# Side-chain recognition between a minibinder and a macro domain

The target, a macro domain-containing protein: MINYIKGNLFTSNSKILVNTVNTVGVMGKGIASDFKRIYPKMFEEYKALCDAKKFDIGELFLYKTQNKWILNFPTKKHWKSPSKLEYIEKGLIELINKANELKLNDIAMPKLGCGNGGLDWETQVKPLLKNT

The starting minibinder, 93 residues long: DNEIERSIRELDKVQNPQQFLMDGIYIALALVRRIRALEAQGAMTPRARRRQISLAKMYRRVLRKFLRRHPDSSMAQHLIEIADIIIDHLENN

A model of the two together, with the target as the first chain:
């Protein structure tokens, strides 16, 4: 698992790669440091957004290349700080919103809840969201 | 909680990978919101905490099963990381 993740994530067939990040503009350890090394221009944009205070909890930064889309999902305010469920909730809400937007633009991205055969929004998902 | 448990069991039956991941994202959100609601209401008893841990672990098991069939799914790996954050939160708070 670990060696596969480190060696194969960037060569995988998955169109979307998810990078867990902070909002202070540092990709210094773990998988984030690999993303910085492999996609240095993506890192420069991420850092510029953080420095300008235009990238915060509850926002997502999607960096598109010809082959891969890197979804930068902030789970921490600072790399030394713990993740909080508030940050996760805000990020997931935006992830759902962004997926719905991309469906409308006819882009080949995995659809998030717009198709048939899954959980029904009105009867199964919406009540779960209201109860929390 | 019974609705969340049922949704997790239905997720385990979803065959379309895109639909699986979509439903997985909604269930992650439902888990987080339920835990935050219990904490805000002062209703996170030891029994409620154990129940939420059990649900998060069940969800993680379903995601791990999916990842074995789709080992290059970066989104599934991300959802497992979220489940681990949820479990760590519940066990350490």
């Amino acid at each position: 698992m670990i060696n596969y993740i480190k060696g194969n994530l960037f060569t995988s067939n998955s169109k979307i790669l998810v990078n867990t990040v902070n909002t202070v503009g540092v990709m210094g350890k773990g998988i984030a440091s690999d993303f910085k090394r492999i996609y240095p221009k993506m890192f420069e944009e991420y850092k510029a957004l953080c420095d300008a205070k235009k990238f915060d909890i509850g926002e997502l930064f999607l960096y598109k290349t010809q082959n891969k889309w890197i979804l930068n999902f902030p789970t921490k305010k600072h790399w030394k700080s713990p993740s909080k469920l508030e940050y996760i909730e805000k990020g997931l809400i935006e992830l759902i919103n962004k997926a719905n937007e991309l469906k409308l633009n006819d882009i080949a991205m995995p659809k998030l809840g717009c198709g048939n055969g899954g959980l029904d929004w009105e009867t199964q998902v919406k009540p779960l969201l209201k109860n929390t | 909680d019974n609705e969340i448990e049922r949704s997790i069991r239905e997720l385990d039956k979803v065959q379309n990978p895109q639909q699986f991941l979509m439903d997985g994202i909604y269930i992650a959100l439902a888990l987080v919101r339920r835990i935050r609601a219990l904490e805000a209401q002062g209703a996170m008893t030891p029994r409620a905490r154990r129940r939420q841990i059990s649900l998060a672990k069940m969800y993680r098991r379903v995601l791990r099963k999916f990842l074995r069939r789709h080992p290059d799914s970066s989104m599934a790996q991300h959802l497992i990381e979220i489940a681990d954050i949820i479990i760590d939160h519940l066990e350490n708070n």

The site combined a target helix, bearing nonpolar L85, I88, L92, I93, L95 and I96 beside acidic E86 and E89, with strand residues L17, V18, T20 and F73. Binder helix 2 lay along the target helix, while helix 4 reached both that helix and the strands. All structures were computed, and every verdict on binding was a prediction from a modelled interface, with nothing measured.

Each variant was made by mutating the parent, the best binder up to that point.

## Variant 1

Changing R to K at position 9, Q to E at 19, Y to K at 26 and I to V at 35 lowered predicted affinity. Binder Y26 had rested against target I96, W121, V125 and L129, whereas lysine reached only I96. Losing that aromatic cover was a plausible cause, though it was not isolated. The starting design remained the parent.

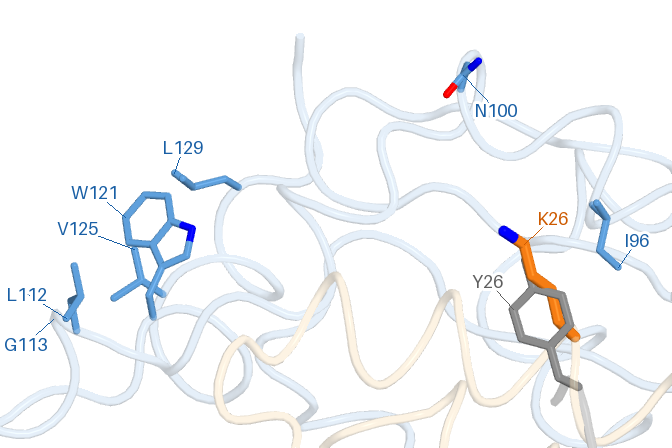
Y to K at position 26 near target I96, W121, V125 and L129, with the old side chain gray, the new one orange and target residues blue. Here and below, any dashes link polar atoms that lie close in one sampled model; some don't hold up in repeat predictions, and the text doesn't count them.

## Variant 2

With Q to E at position 18 and H to Y at 78, the variant underperformed in silico. Position 18 stayed off the target. Tyrosine kept histidine's contacts with target V18 and F73 and added T20, but binder E81 lost target T20 and binder I82 lost target L92. The larger ring may have gained at its neighbours' expense.

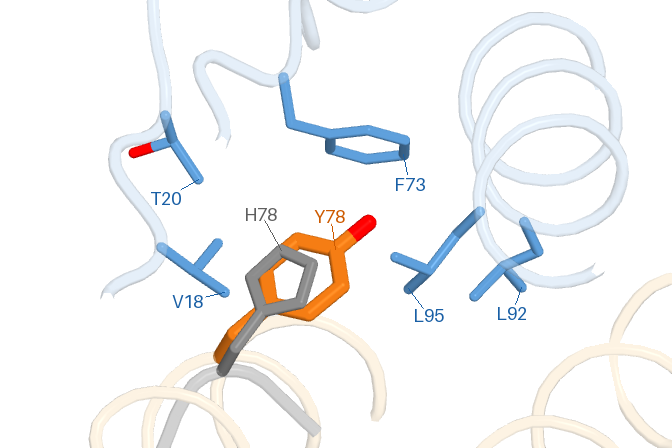
H to Y at position 78, beside target V18, T20 and F73.

## Variant 3

The modelled interaction got weaker with I to L at position 25 and M to Y at 75. Leucine still met target L95 and I96, and tyrosine added target I16 to V18 and L95. The binder shifted and its Y26 lost target V125, but the contacts offered no clear explanation.

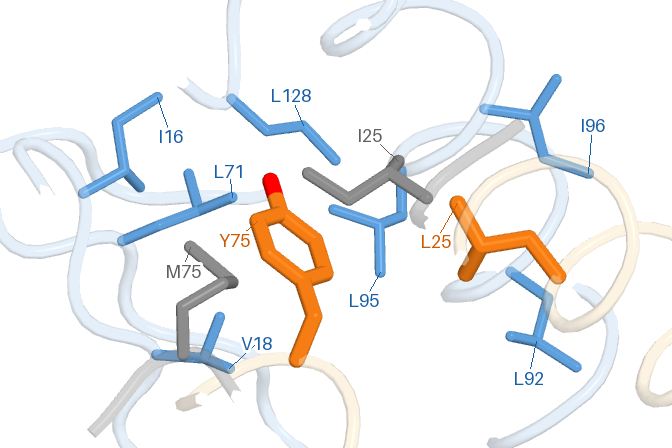
M to Y at position 75 and I to L at 25, with target I16, V18, L95 and I96.

## Variant 4

Combining Q to A at position 19, Y to H at 26, V to E at 32 and M to F at 75 made binding far less likely, by the model. The binder could not be placed reliably. Its V32 had touched target L85 and E89, so glutamate there may have set like charges together, though any of the mutations could have contributed.

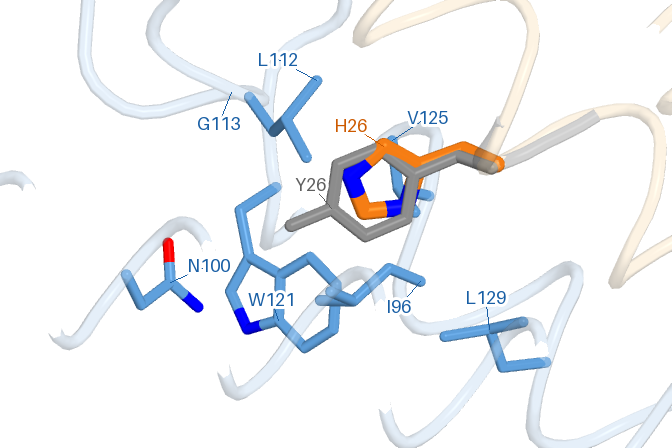
Y to H at position 26, overlaid on the parent's pose near target I96 and W121.

## Variant 5

L to A at position 21 and R to K at 33 left predicted affinity about level, and neither was kept. Position 21 had no lasting contact. Lysine preserved the salt bridge to target E89, suggesting that either positive side chain could serve.

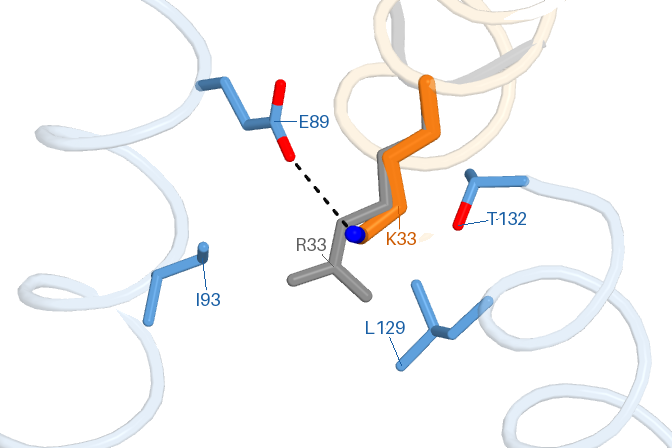
R to K at position 33, with target E89, L129 and T132.

## Variant 6

The variant with Q to E at position 18 and D to H at 72 roughly matched the parent in silico and did not replace it. Glutamate grazed target M109. Histidine stayed against target S12, while a backbone hydrogen bond to target S14 replaced aspartate's bond to the N13 backbone, apparently an even trade.

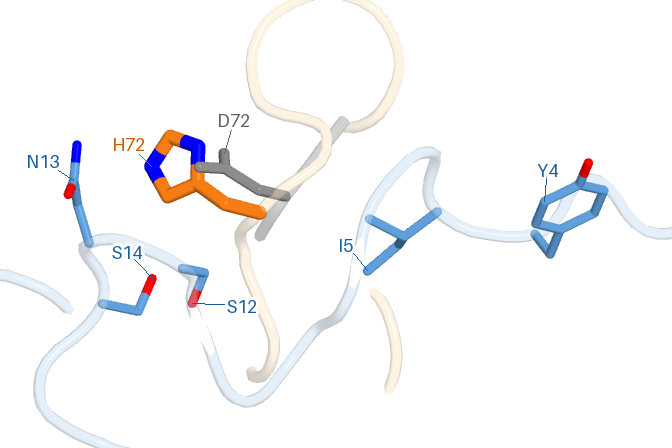
D to H at position 72, near target S12, N13 and S14.

## Variant 7

D to Y at position 23, Y to F at 26, R to T at 33 and E to L at 81 scarcely changed the prediction, so the parent stayed. Position 23 lost target L119, which phenylalanine picked up while releasing L129. Threonine offered target E89 a hydrogen bond in place of a salt bridge, and leucine kept target T20. The effects may have been small or offsetting.

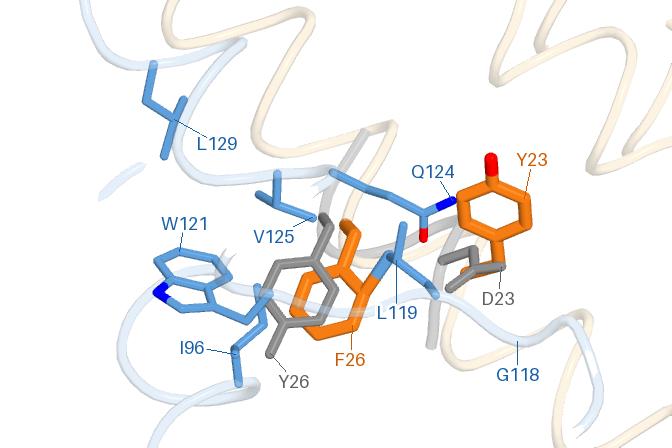
Y to F at position 26 and D to Y at 23, with target I96, L119 and W121.

## Variant 8

A variant carrying L to H at position 29, M to L at 75, I to W at 85 and H to W at 89 came out behind in the prediction. Binder H29 hydrogen-bonded to target E89 but lacked leucine's contact with L92, and binder L75 only brushed target V18 and L95. These nonpolar losses may have outweighed the broader reach of binder W85, while binder W89 simply kept target L85.

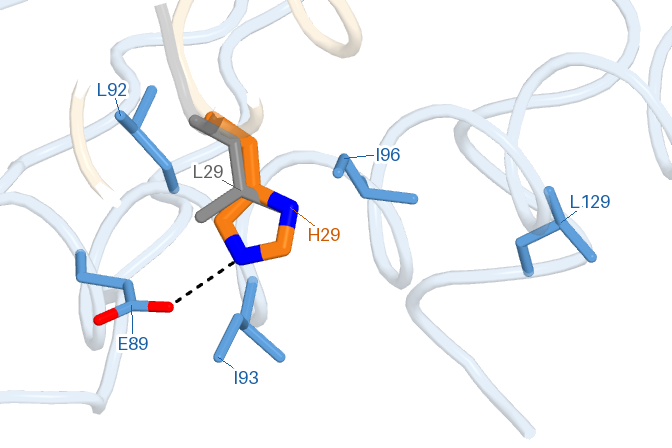
L to H at position 29, among target E89, L92, I93 and I96.

## Variant 9

Predicted affinity held about steady after S to L at position 7 and A to T at 37, which were not carried forward. Leucine firmed up a glancing contact with target L119, and position 37 remained unengaged. Extra packing from helix 1 seemed to add little.

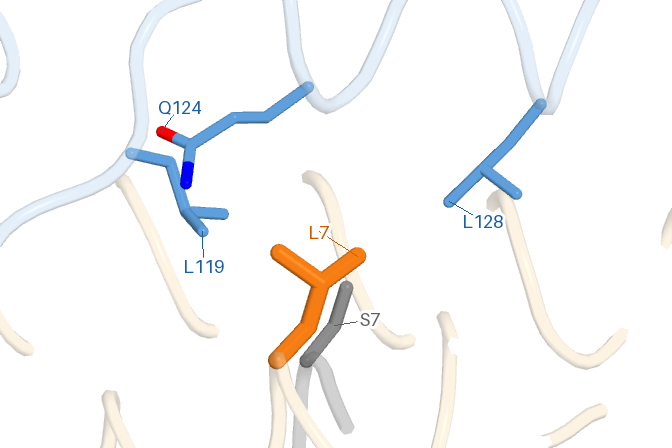
S to L at position 7, near target L119 and L128.

## Variant 10

M to V at position 22 with I to Y at 85 made the modelled interaction much weaker. Methionine had lain against target L112, whereas the shorter valine only skimmed A99. Tyrosine gained a hydrogen bond to the backbone of target S83, but the binder moved and its E81 lost target T20. Lost reach or added bulk could have been responsible.

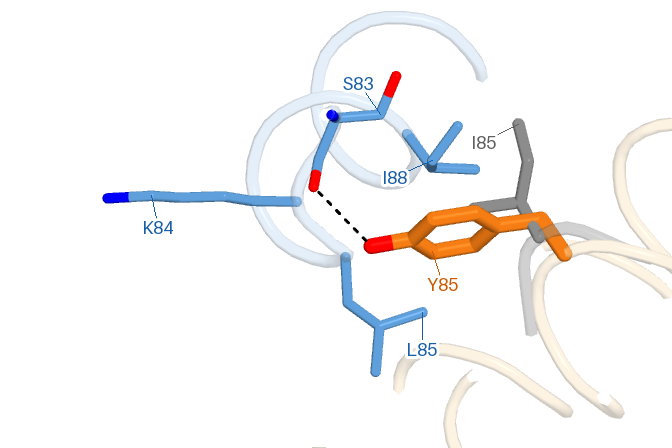
I to Y at position 85, with target S83, L85 and I88.

## Variant 11

With H to F at position 78 and E to M at 81, the variant outperformed the parent in silico and replaced it. Phenylalanine kept target V18 and F73 and added T20 and L92, while methionine met T20 without glutamate's charge. Tyrosine at 78 had also reached T20, so the gain may have come from a less polar surface facing this largely nonpolar patch. The two mutations were not separated.

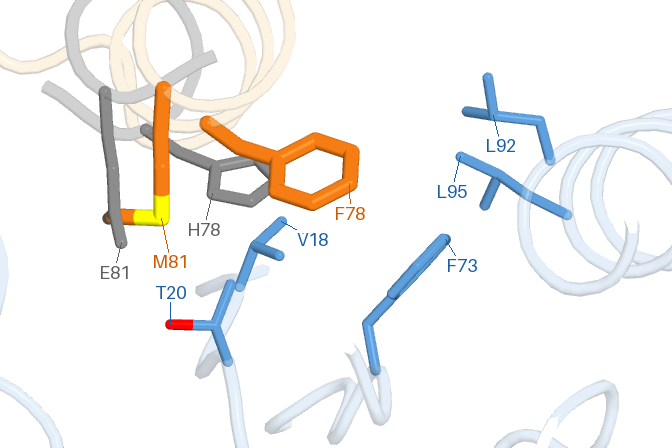
H to F at position 78 and E to M at 81, with target V18, T20, F73 and L92.

## Variant 12

Predicted affinity was higher with Y to H at position 26 and I to V at 35, and both entered the parent. After the previous shift in pose, binder Y26 had retained only target I96, a contact that histidine also made. Valine kept target L85, and binder R33 gained target I93. Smaller side chains apparently sufficed, although the contacts did not clearly explain the gain.

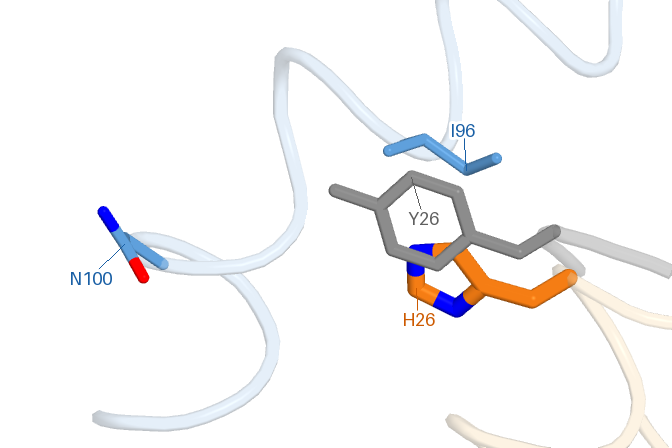
Y to H at position 26, beside target I96 and N100.

## Variant 13

Q to E at position 19 and A to E at 43 came out about even in the prediction, leaving the parent unchanged. Neither position engaged the target before or after, which probably explained why the added charges were tolerated.

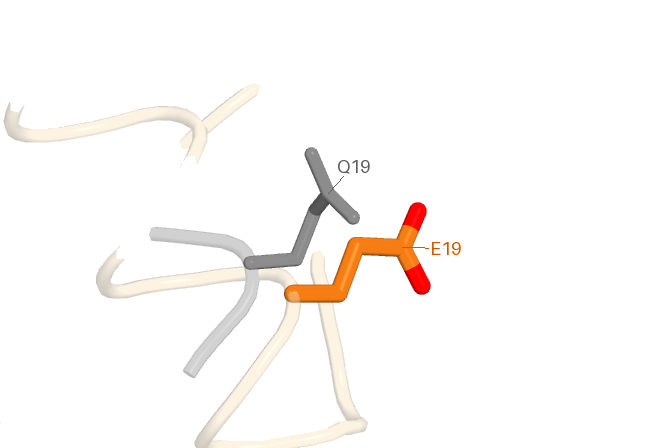
Q to E at position 19, with no target residue close enough to draw.

## Variant 14

Predicted affinity was far lower after F to I at position 78 and I to L at 85. Phenylalanine had spanned target V18, T20 and F73, but isoleucine reached only V18, and binder S74 and M75 both lost their hold on that residue. Leucine settled against target I88, making the missing ring the likelier cause.

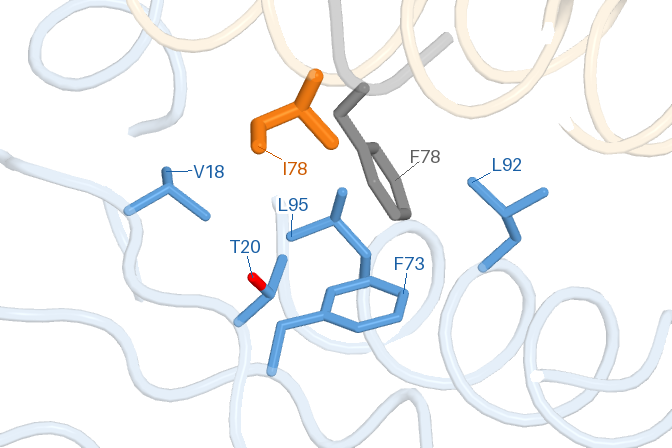
F to I at position 78, with target V18, T20 and F73.

## Variant 15

The variant with S to E at position 73 and F to Y at 78 came out far behind in the prediction. Glutamate merely grazed target S12 and S14. In a shifted pose, tyrosine kept target F73 but lost V18 and T20. Its hydroxyl may have been costly to bury, consistent with variant 2.

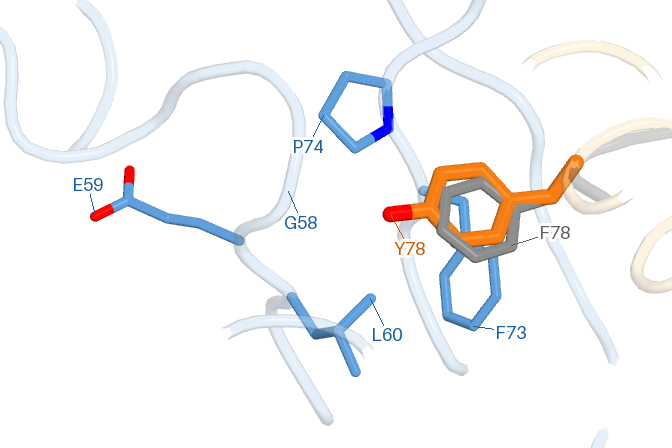
F to Y at position 78, with the parent overlaid on the new pose near target L60, F73 and P74.

## Variant 16

R to H at position 33 and Q to W at 77 made the design less likely to bind, by the model. Histidine hydrogen-bonded to target E89 but gave up the salt bridge and the packing against target I93. Tryptophan newly reached target I5. Variant 7 had tolerated losing the same bridge, so that loss alone was an uncertain explanation.

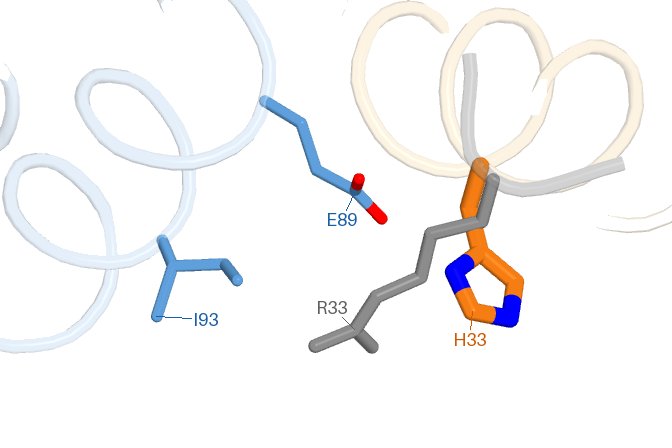
R to H at position 33, beside target E89 and I93.

## Variant 17

With Q to L at position 18, I to D at 25, R to Q at 36 and F to Y at 78, the variant greatly underperformed in silico. No dependable binding arrangement emerged. Judging from the parent, aspartate would have faced nonpolar target L95 and I96, glutamine could not keep the salt bridge to target E89, and tyrosine brought back the hydroxyl. Each was a possible liability.

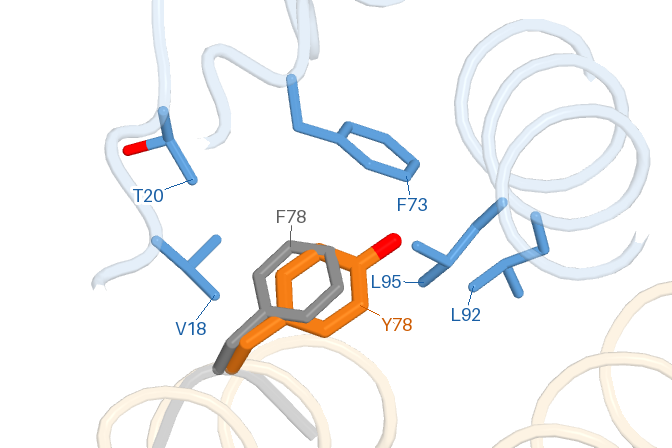
F to Y at position 78, overlaid on the parent's pose near target V18, T20 and F73.

## Variant 18

R to K at position 33, A to V at 48, Y to F at 59 and I to M at 85 came out ahead in the prediction, giving a new parent. Flexible methionine nestled against target S83 and I88, which isoleucine had by then only brushed, and binder I82 regained target L92. Lysine touched target E89 without a salt bridge, while positions 48 and 59 stayed off the interface. Closer packing along helix 4 was a plausible cause, though no mutation was isolated.

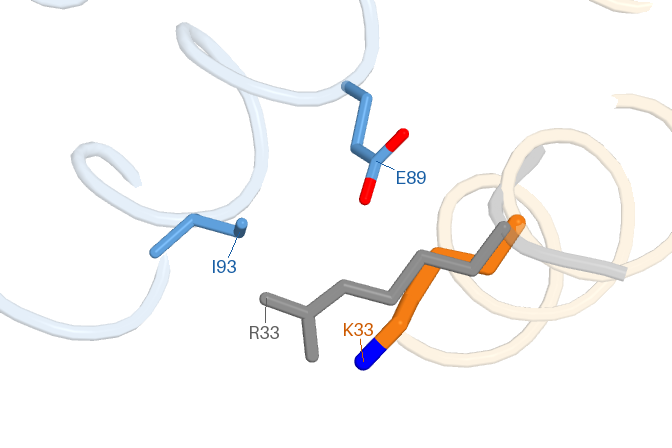
R to K at position 33, with target E89 and I93.

## Variant 19

The modelled interaction got far weaker with L to W at position 29 and R to D at 36, and the binder's placement became uncertain. Leucine had fitted among target E89, L92, I93 and I96, where tryptophan was perhaps too large. Aspartate replaced a salt-bridging arginine with a charge likely to repel target E86 and E89.

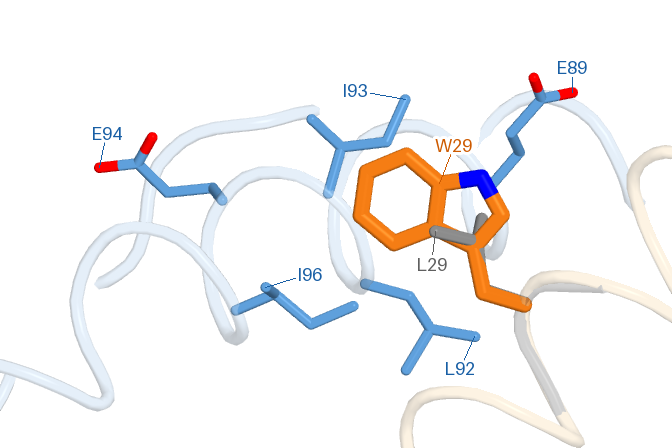
L to W at position 29, overlaid on the parent's pose near target E89, L92, I93 and I96.

## The resulting design

Variant 18 was the best overall, with a confidently modelled interface and far higher predicted affinity than the start. It carried the mutations of variants 11, 12 and 18.

Its sequence: DNEIERSIRELDKVQNPQQFLMDGIHIALALVKRVRALEAQGAMTPRVRRRQISLAKMFRRVLRKFLRRHPDSSMAQFLIMIADMIIDHLENN

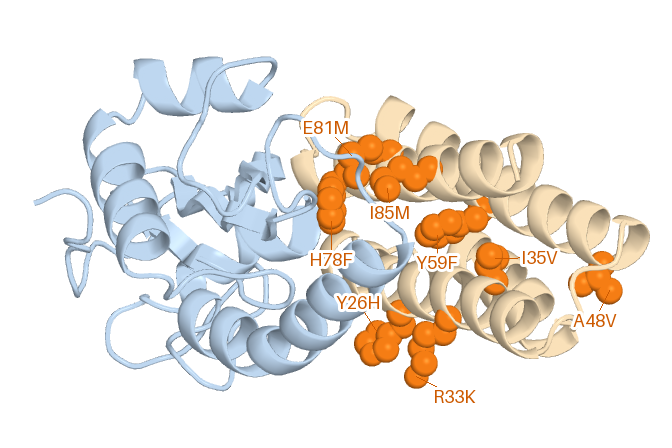
The whole final complex, with the target pale blue, the binder pale orange and side chains that differ from the start as orange spheres.

## What the target wanted from a binder

On binder helix 4, the predictions favored a nonpolar aromatic ring at 78, covering target V18, T20 and F73. Beside it, the best design set methionine at 81 against target T20, isoleucine at 82 against I88 and L92, and methionine at 85 against S83 and I88. Binder S74 hydrogen-bonded to the backbone of target V18, and binder M75 lay against the same residue.

On helix 2, they favored aliphatic side chains at 25, 29, 32 and 35 along the target helix, and arginine at 36 paired with target E89. Histidine sufficed at 26 in the later pose, and position 33 did not need a salt bridge.

The predictions disfavored variants with tyrosine or isoleucine at 78, acids at 25, 32 or 36, histidine or tryptophan at 29, or large aromatics at 75 or 85. All of these came with other mutations, so each warning remained an inference, best supported at position 78.